Designing a minibinder against a DUF4170 domain-containing protein

The target is a DUF4170 domain-containing protein from Alphaproteobacteria.

Target sequence: MVLCMASFWVIGGEYTDTTFTKLIAGKKKEKYGPFRTYDQAFAIWSEKSWKTFDDCFIRYKIIKKKSR

Starting binder sequence: SSVAQMPADMMEGDEQALQQLVREMKEDPELRRRSRRELRSLRRDLRSLKKRLKRRLREARNLSGKRRRGAQREYRLRIRNTERGLEAAEELLN

The two are predicted to dock like this:
Amino acid sequence: MVLCMASFWVIGGEYTDTTFTKLIAGKKKEKYGPFRTYDQAFAIWSEKSWKTFDDCFIRYKIIKKKSR
Amino acid sequence: SSVAQMPADMMEGDEQALQQLVREMKEDPELRRRSRRELRSLRRDLRSLKKRLKRRLREARNLSGKRRRGAQREYRLRIRNTERGLEAAEELLN
Repeated sequence: MVLCMASFWVIGGEYTDTTFTKLIAGKKKEKYGPFRTYDQAFAIWSEKSWKTFDDCFIRYKIIKKKSR
Repeated sequence: SSVAQMPADMMEGDEQALQQLVREMKEDPELRRRSRRELRSLRRDLRSLKKRLKRRLREARNLSGKRRRGAQREYRLRIRNTERGLEAAEELLN
């Protein structure tokens, strides 16, 4: 039996426009994690979002992945 | 659709933290005293952020087409959400 653990990640970066569908080519896609809890991911999401809040083309989101 | 809840989601995190602090302050007088310093700091940061957002909104005039319209809408939304955060912080400090 394999124990399943959820993991949380923060992903984002700079997008080409405000539809937030396509990341700008040539810039790194940002990905932080894995985190064991939503609260850990939220802390990173909040920090990154506040630091970049004055650039409307930068956006981050929290995603949850099932492990194994 | 061009309108996502993402700009609201970005502001929602900070607004949620403020609302949680308000609830905790109502339940604990000692926390309320400590939290005034944090609220004054938050108010200062939100005022600074509002200023930068207004500058970015003005600069967005130099963008073209859909990028300009999208940026202007996003900055206006972020300014409005920042003003809501400022109103909440000032209410708690007064």

All structures and changes in binding described here come from computation, not experiment.

The first variant combines Q5K in the binder's helix 1 with E74K and R78Y in helix 4, and it ranks far worse than the starting design. Q5 has no stable contact to lose, but E74 lies against the target's T18, F20 and C56, and R78 packs on target F53 and C56 while hydrogen bonding to the backbone of F53 and D55. Tyrosine cannot reproduce arginine's spread of hydrogen bond donors, which may matter. However, the variant cannot be placed on the target with confidence, and no single mutation can be blamed.

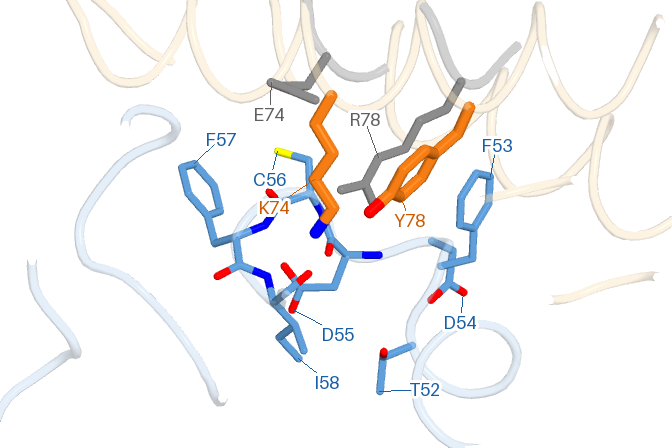
E74K and R78Y laid onto the earlier pose beside target residues T52 to I58, with old side chains gray, new ones orange and target residues blue. Dashes in these pictures mark polar contacts in a single prediction; a bond that most other predictions lack is treated as absent in the text.

With D9F, in helix 1, predicted binding is far stronger, and this variant becomes the running best. Neither side chain touches the target steadily, but the pose shifts: binder P7, A8 and M11 now pack on target W50, F42 and S49 respectively, while E74 leaves target T18. The effect appears indirect. Replacing a charge with a hydrophobic ring may help helix 1 settle against the target's aromatic surface.

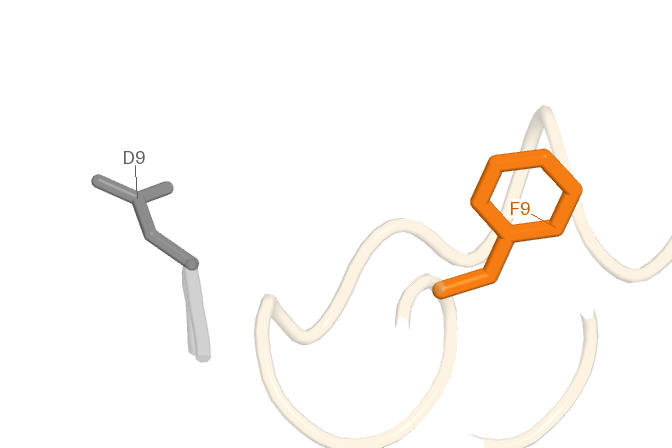
D9F, with the old binder laid onto the new pose and no target residue near enough to draw.

E12D, further along helix 1, ranks about the same as the running best and is not kept. The shorter acid no longer reaches target W45, and binder M11 loses target S49, while E74 regains target T18. Glutamate's contact with W45 seems to contribute little.

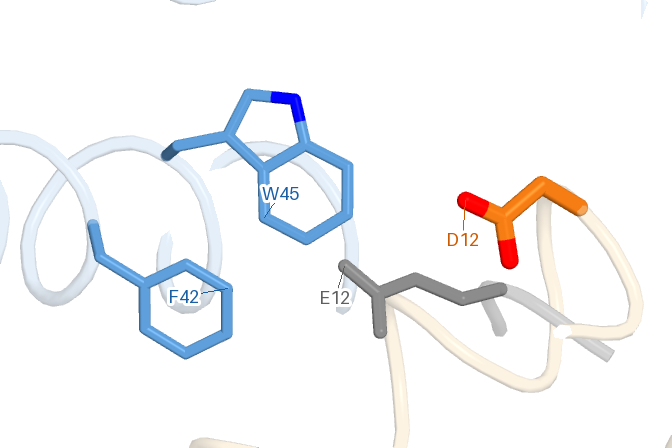
E12D beside target F42 and W45.

Predicted affinity is lower with L53D in helix 3. The leucine packs on target F53 and D54, whereas the aspartate only grazes them. A carboxylate is a poor partner for an aromatic ring and another acid, which probably explains the loss. New contacts from binder E74 to target T18 and from Y75 to target D54 do not make up for it.

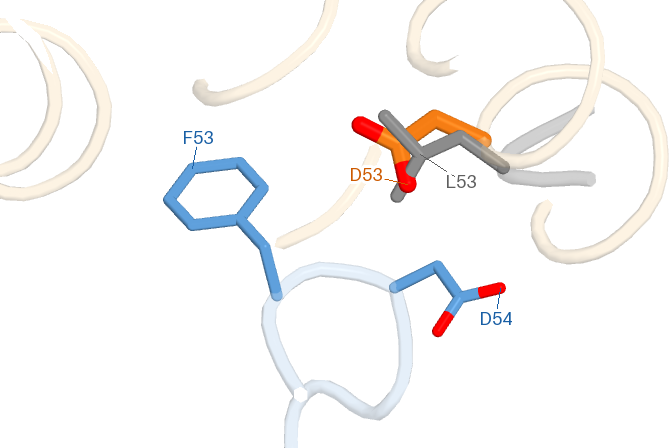
L53D beside target F53 and D54.

Together, F9Y and E12A in helix 1 and N81K in helix 4 rank better, and all three are carried forward in the new running best. Y9 packs on target F42, which the phenylalanine did not steadily do, and A12 keeps the contact with target W45 without glutamate's charge. Unlike the asparagine, K81 reaches target F53, plausibly using the hydrocarbon part of its long side chain. Binder R78 also gains a hydrogen bond to the backbone of target I58. The credit belongs to the set, since none of the three is tested alone.

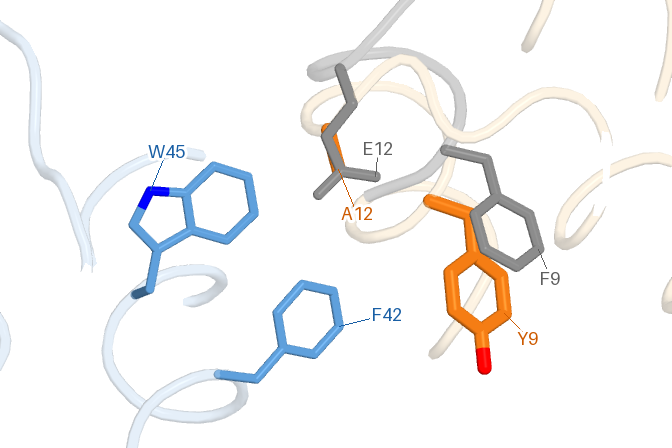
E12A and F9Y beside target F42 and W45.

A variant with L42F and D45A in helix 3 and Y75D in helix 4 leaves predicted binding essentially unchanged and is set aside. Binder positions 42 and 45 go from skimming target W50 to packing on it. D75 still touches target C56, but lacks the tyrosine's hydrogen bond to that residue's backbone and its packing on D55. Binder R56 also loses its packing and backbone hydrogen bond with target D54. Gains around the tryptophan may be offsetting losses along the target's loop.

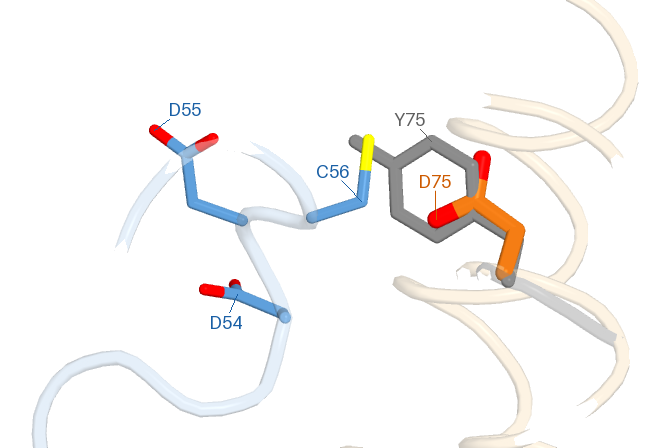
Y75D beside target D54, D55 and C56.

R56N, in helix 3, makes no real difference to predicted affinity, so the arginine stays. Asparagine keeps the hydrogen bond to the backbone of target D54 but gives up packing on it and the salt bridge to D55, while binder L42 gains contact with target W50. That salt bridge appears dispensable.

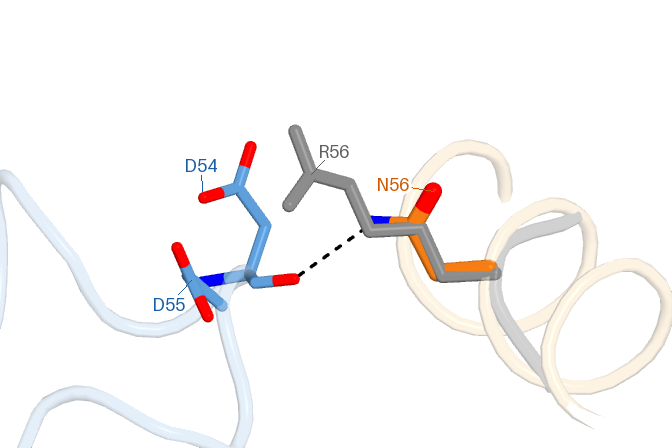
R56N beside target D54 and D55.

The combination of L53M in helix 3, L63R in the following loop and R67K in helix 4 ranks level with the running best and is not adopted. Methionine covers target F53 and D54 as leucine does. R63 and K67 both lose their predecessors' packing on target F57, although K67 retains the hydrogen bond to the backbone of T16 and now touches D17. Among other shifts, binder R56 and Y75 gain polar contacts with target D54, and K81 leaves target F53. Some packing on F57 can apparently be spared in this setting.

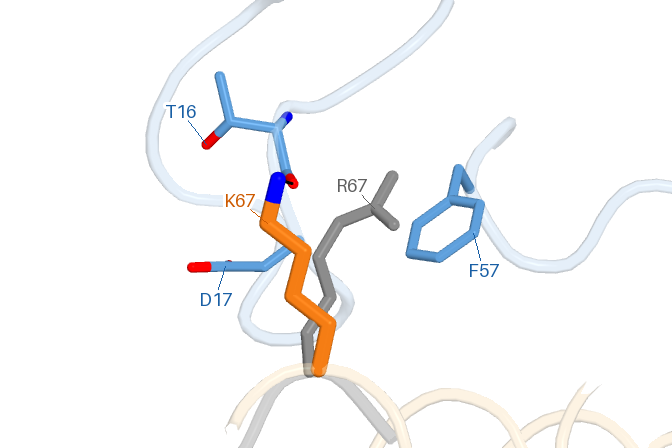
R67K beside target T16, D17 and F57.

Predicted binding is far weaker with A8L, L53F and A71P, in helices 1, 3 and 4 respectively. L8 extends alanine's contact with target F42 to Y38, W45 and I62, but binder Y9 loses target F42 and M11 loses target S46 and S49. The new phenylalanine keeps the leucine's partners, target F53 and D54, while position 71 moves from target F57 to C56. The larger side chain at 8 may displace helix 1, and proline may distort helix 4, but these effects cannot be separated. Broader contact at one position does not guarantee a better fit overall.

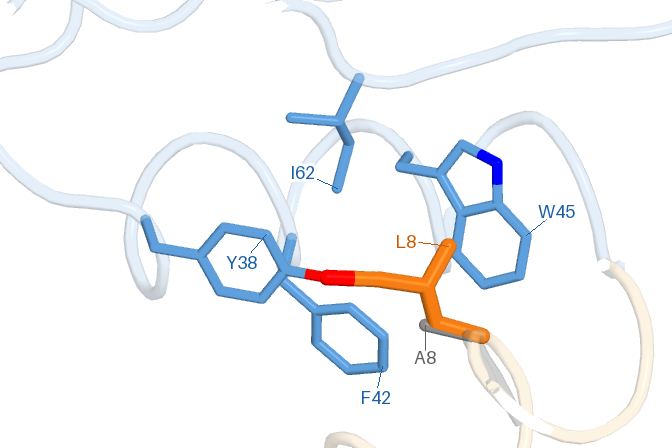
A8L, with the old binder laid onto the new pose, beside target Y38, F42, W45 and I62.

L46Y and R56K in helix 3, with T82I in helix 4, give about the same predicted affinity and are not retained. Tyrosine takes over leucine's packing on target W50. Lysine preserves arginine's packing and backbone hydrogen bond with target D54, and its salt bridge goes to D54 instead of D55. I82 rests against target F53, which threonine scarcely reaches. The chemistry is largely conserved, and the added hydrophobic contact brings no net gain.

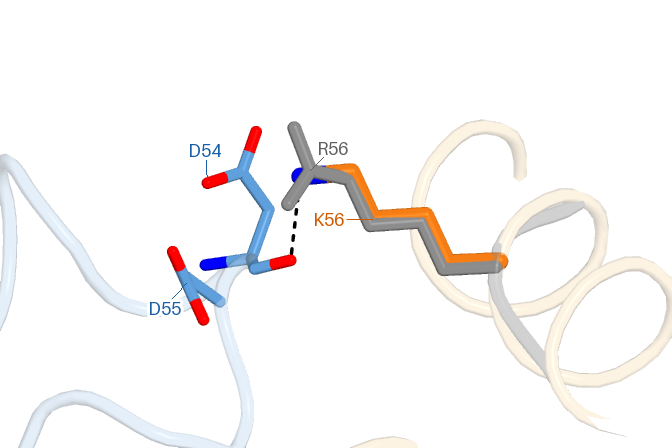
R56K beside target D54 and D55.

On its own, A8K in helix 1 ranks neither better nor worse, and the alanine remains. Lysine packs on target F42 as alanine does, and binder A12 picks up F42 too. Position 8 can therefore hold a longer side chain, perhaps because a flexible one can turn its charge toward solvent.

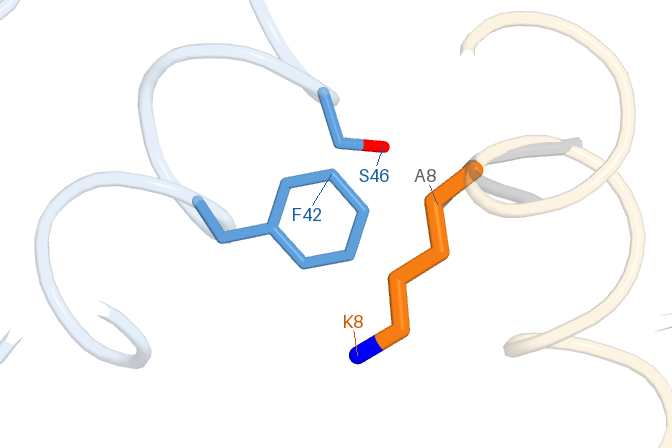
A8K beside target F42 and S46.

The variant carrying A12F in helix 1 with L49K and R56L in helix 3 ranks worse. F12 adds target F42 to the existing contact with W45. K49 still packs on target W50 and hydrogen bonds to its backbone, but loses leucine's contacts with F53 and D54. L56 touches target D54 without any of arginine's polar interactions. Binder G70 and Y75 also lose their hydrogen bonds to target T18 and C56. These losses may outweigh the added packing, including that of binder M10 on target W50 and R52 on D54, though no mutation is isolated.

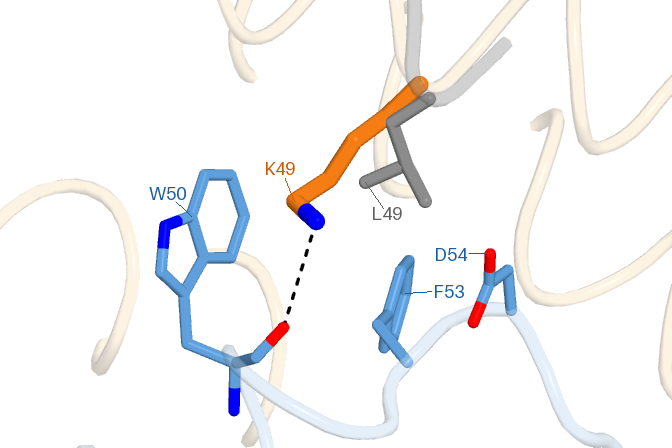
L49K beside target W50, F53 and D54.

Predicted binding holds steady with R73Y in helix 4, which is not carried forward. The arginine only brushes target T18 and the tyrosine makes no lasting contact, consistent with a position at the margin of the interface.

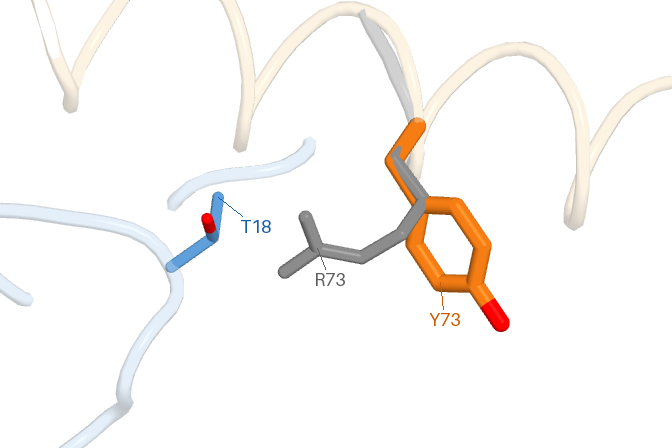
R73Y beside target T18.

G70A, also in helix 4, lowers predicted affinity. Glycine's backbone hydrogen bonds to target T18, and alanine replaces that bond with simple packing, while binder L42 gains target W50. Although alanine generally favors a helix, losing the hydrogen bond seems to cost more here.

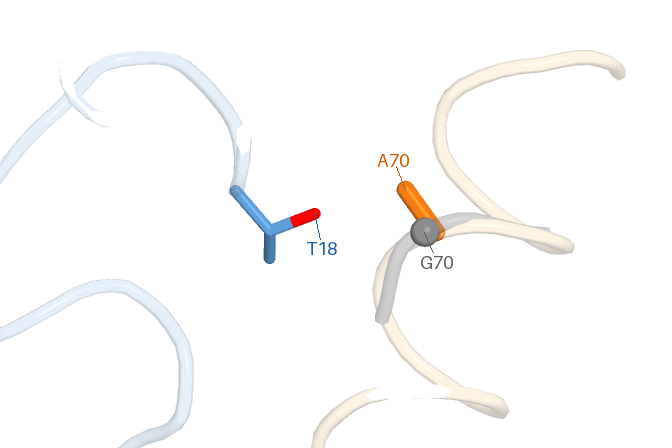
G70A beside target T18.

Tested alone, L53M in helix 3 ranks on a par with the running best, which keeps its leucine. Methionine maintains the packing on target F53 and D54. Nearby contacts trade off, with binder R56 and Y75 gaining polar contacts to target D54 as Y75 and K81 lose packing on target D55 and F53. A flexible hydrophobic side chain of similar size appears to serve equally well.

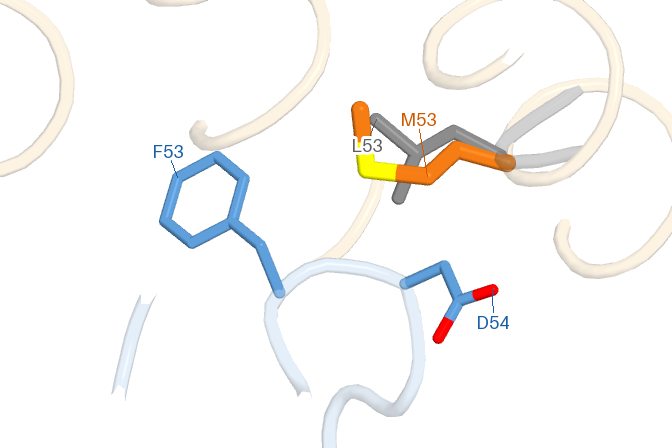
L53M beside target F53 and D54.

L53K, at the same position, makes predicted binding far weaker. Lysine holds neither target F53 nor D54, despite its charge being opposite to that of D54. The disruption spreads, as binder M11, L46 and L49 lose target S46, W50 and D54 respectively, although Y75 gains target D54 and I79 gains F53. Taken with the aspartate and methionine results, this suggests that the site needs hydrophobic packing and tolerates neither charge.

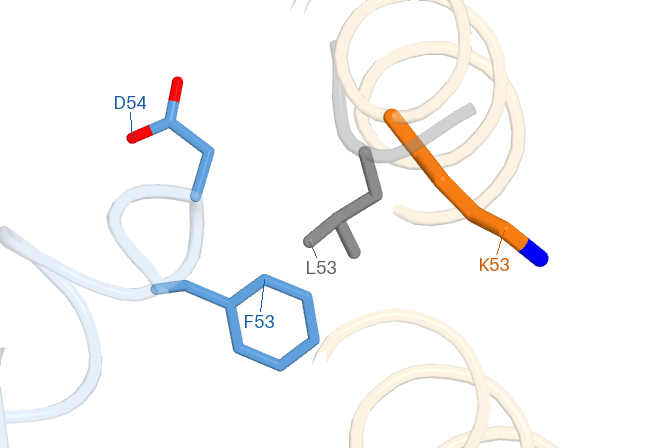
L53K beside target F53 and D54.

Three mutations in helix 1, A8H, M10F and M11F, together rank far worse. H8 still packs on target F42, and position 10 remains marginal, grazing target W50 but no longer F53. F11 keeps methionine's contacts with target W45, S49, W50 and F53 but loses S46. Elsewhere, binder L49 leaves target W50 and K81 leaves F53. Rigid rings may fit this surface less well than alanine and the pliable methionines, but the contact changes are modest for so large a drop.

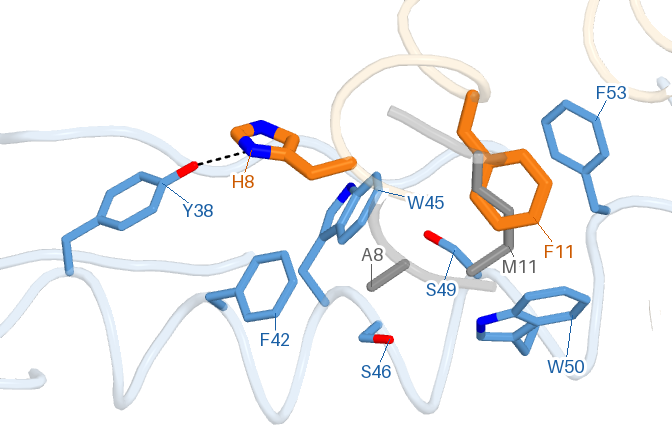
M11F and A8H beside target Y38, F42, W45, S46, S49, W50 and F53.

With G70N in helix 4, predicted affinity is much the same, and the mutation is not kept. Asparagine preserves glycine's backbone hydrogen bond to target T18, while binder L42 gains target W50 and L63 loses F57. Since asparagine is larger than alanine, the earlier G70A result more likely reflects the lost hydrogen bond than a lack of room.

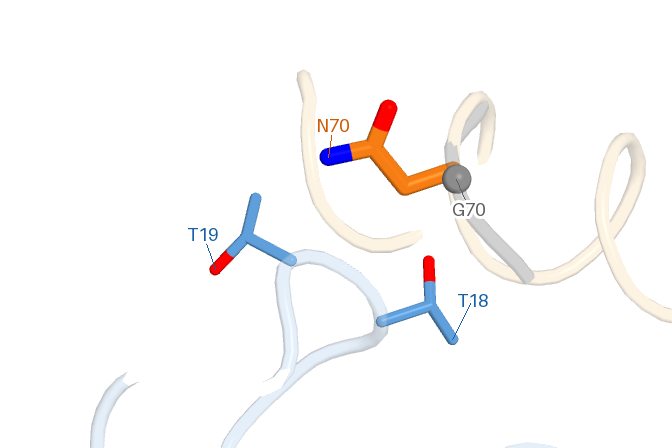
G70N beside target T18 and T19.

The best design overall is the F9Y, E12A and N81K variant, which differs from the start by D9Y, E12A and N81K. It ranks far better than the starting design, and its interface is predicted with confidence.

Final binder sequence: SSVAQMPAYMMAGDEQALQQLVREMKEDPELRRRSRRELRSLRRDLRSLKKRLKRRLREARNLSGKRRRGAQREYRLRIRKTERGLEAAEELLN

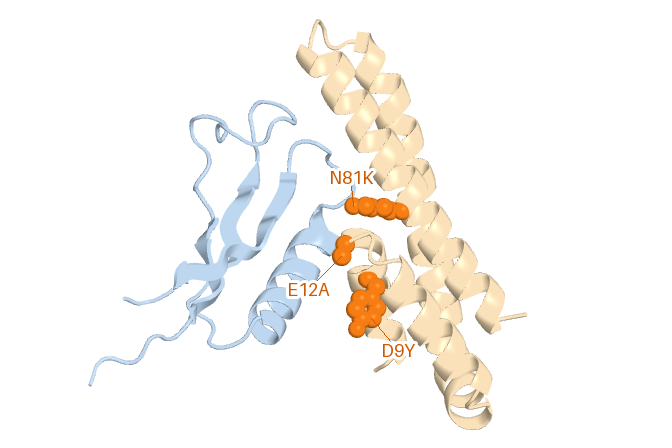
The final complex, with the target pale blue, the binder pale orange and side chains that differ from the start shown as orange spheres.

The predictions favor a binder that covers the target's aromatic residues F42, W45, W50 and F53 with largely nonpolar surface. In helix 1, that means an aromatic residue in place of aspartate at 9, with P7, A8 and A12 packing alongside and flexible M11 reaching from target W45 to F53. In helix 3, L46 and L49 cover target W50, and position 53 needs a hydrophobic side chain such as leucine or methionine against target F53 and D54. K81 also packs on target F53, although its separate value is untested.

Along the target's loops, the favored design relies on hydrogen bonds involving the backbone. Binder R78 bonds to the main chain of target F53, D55 and I58, Y75 to that of C56, and the backbone at position 70, as glycine or asparagine, bonds to target T18. Binder L63, R67 and A71 cover target F57. There is latitude at 8 for lysine, at 56 for asparagine or lysine, and at 63, 67 and 73.

The predictions most clearly disfavor a charge at binder position 53 and alanine at 70. Changing E74 and R78 together, placing proline at 71, putting lysine at 49 and crowding helix 1 with bulky side chains also call for caution, though each appears only in combinations that rank worse.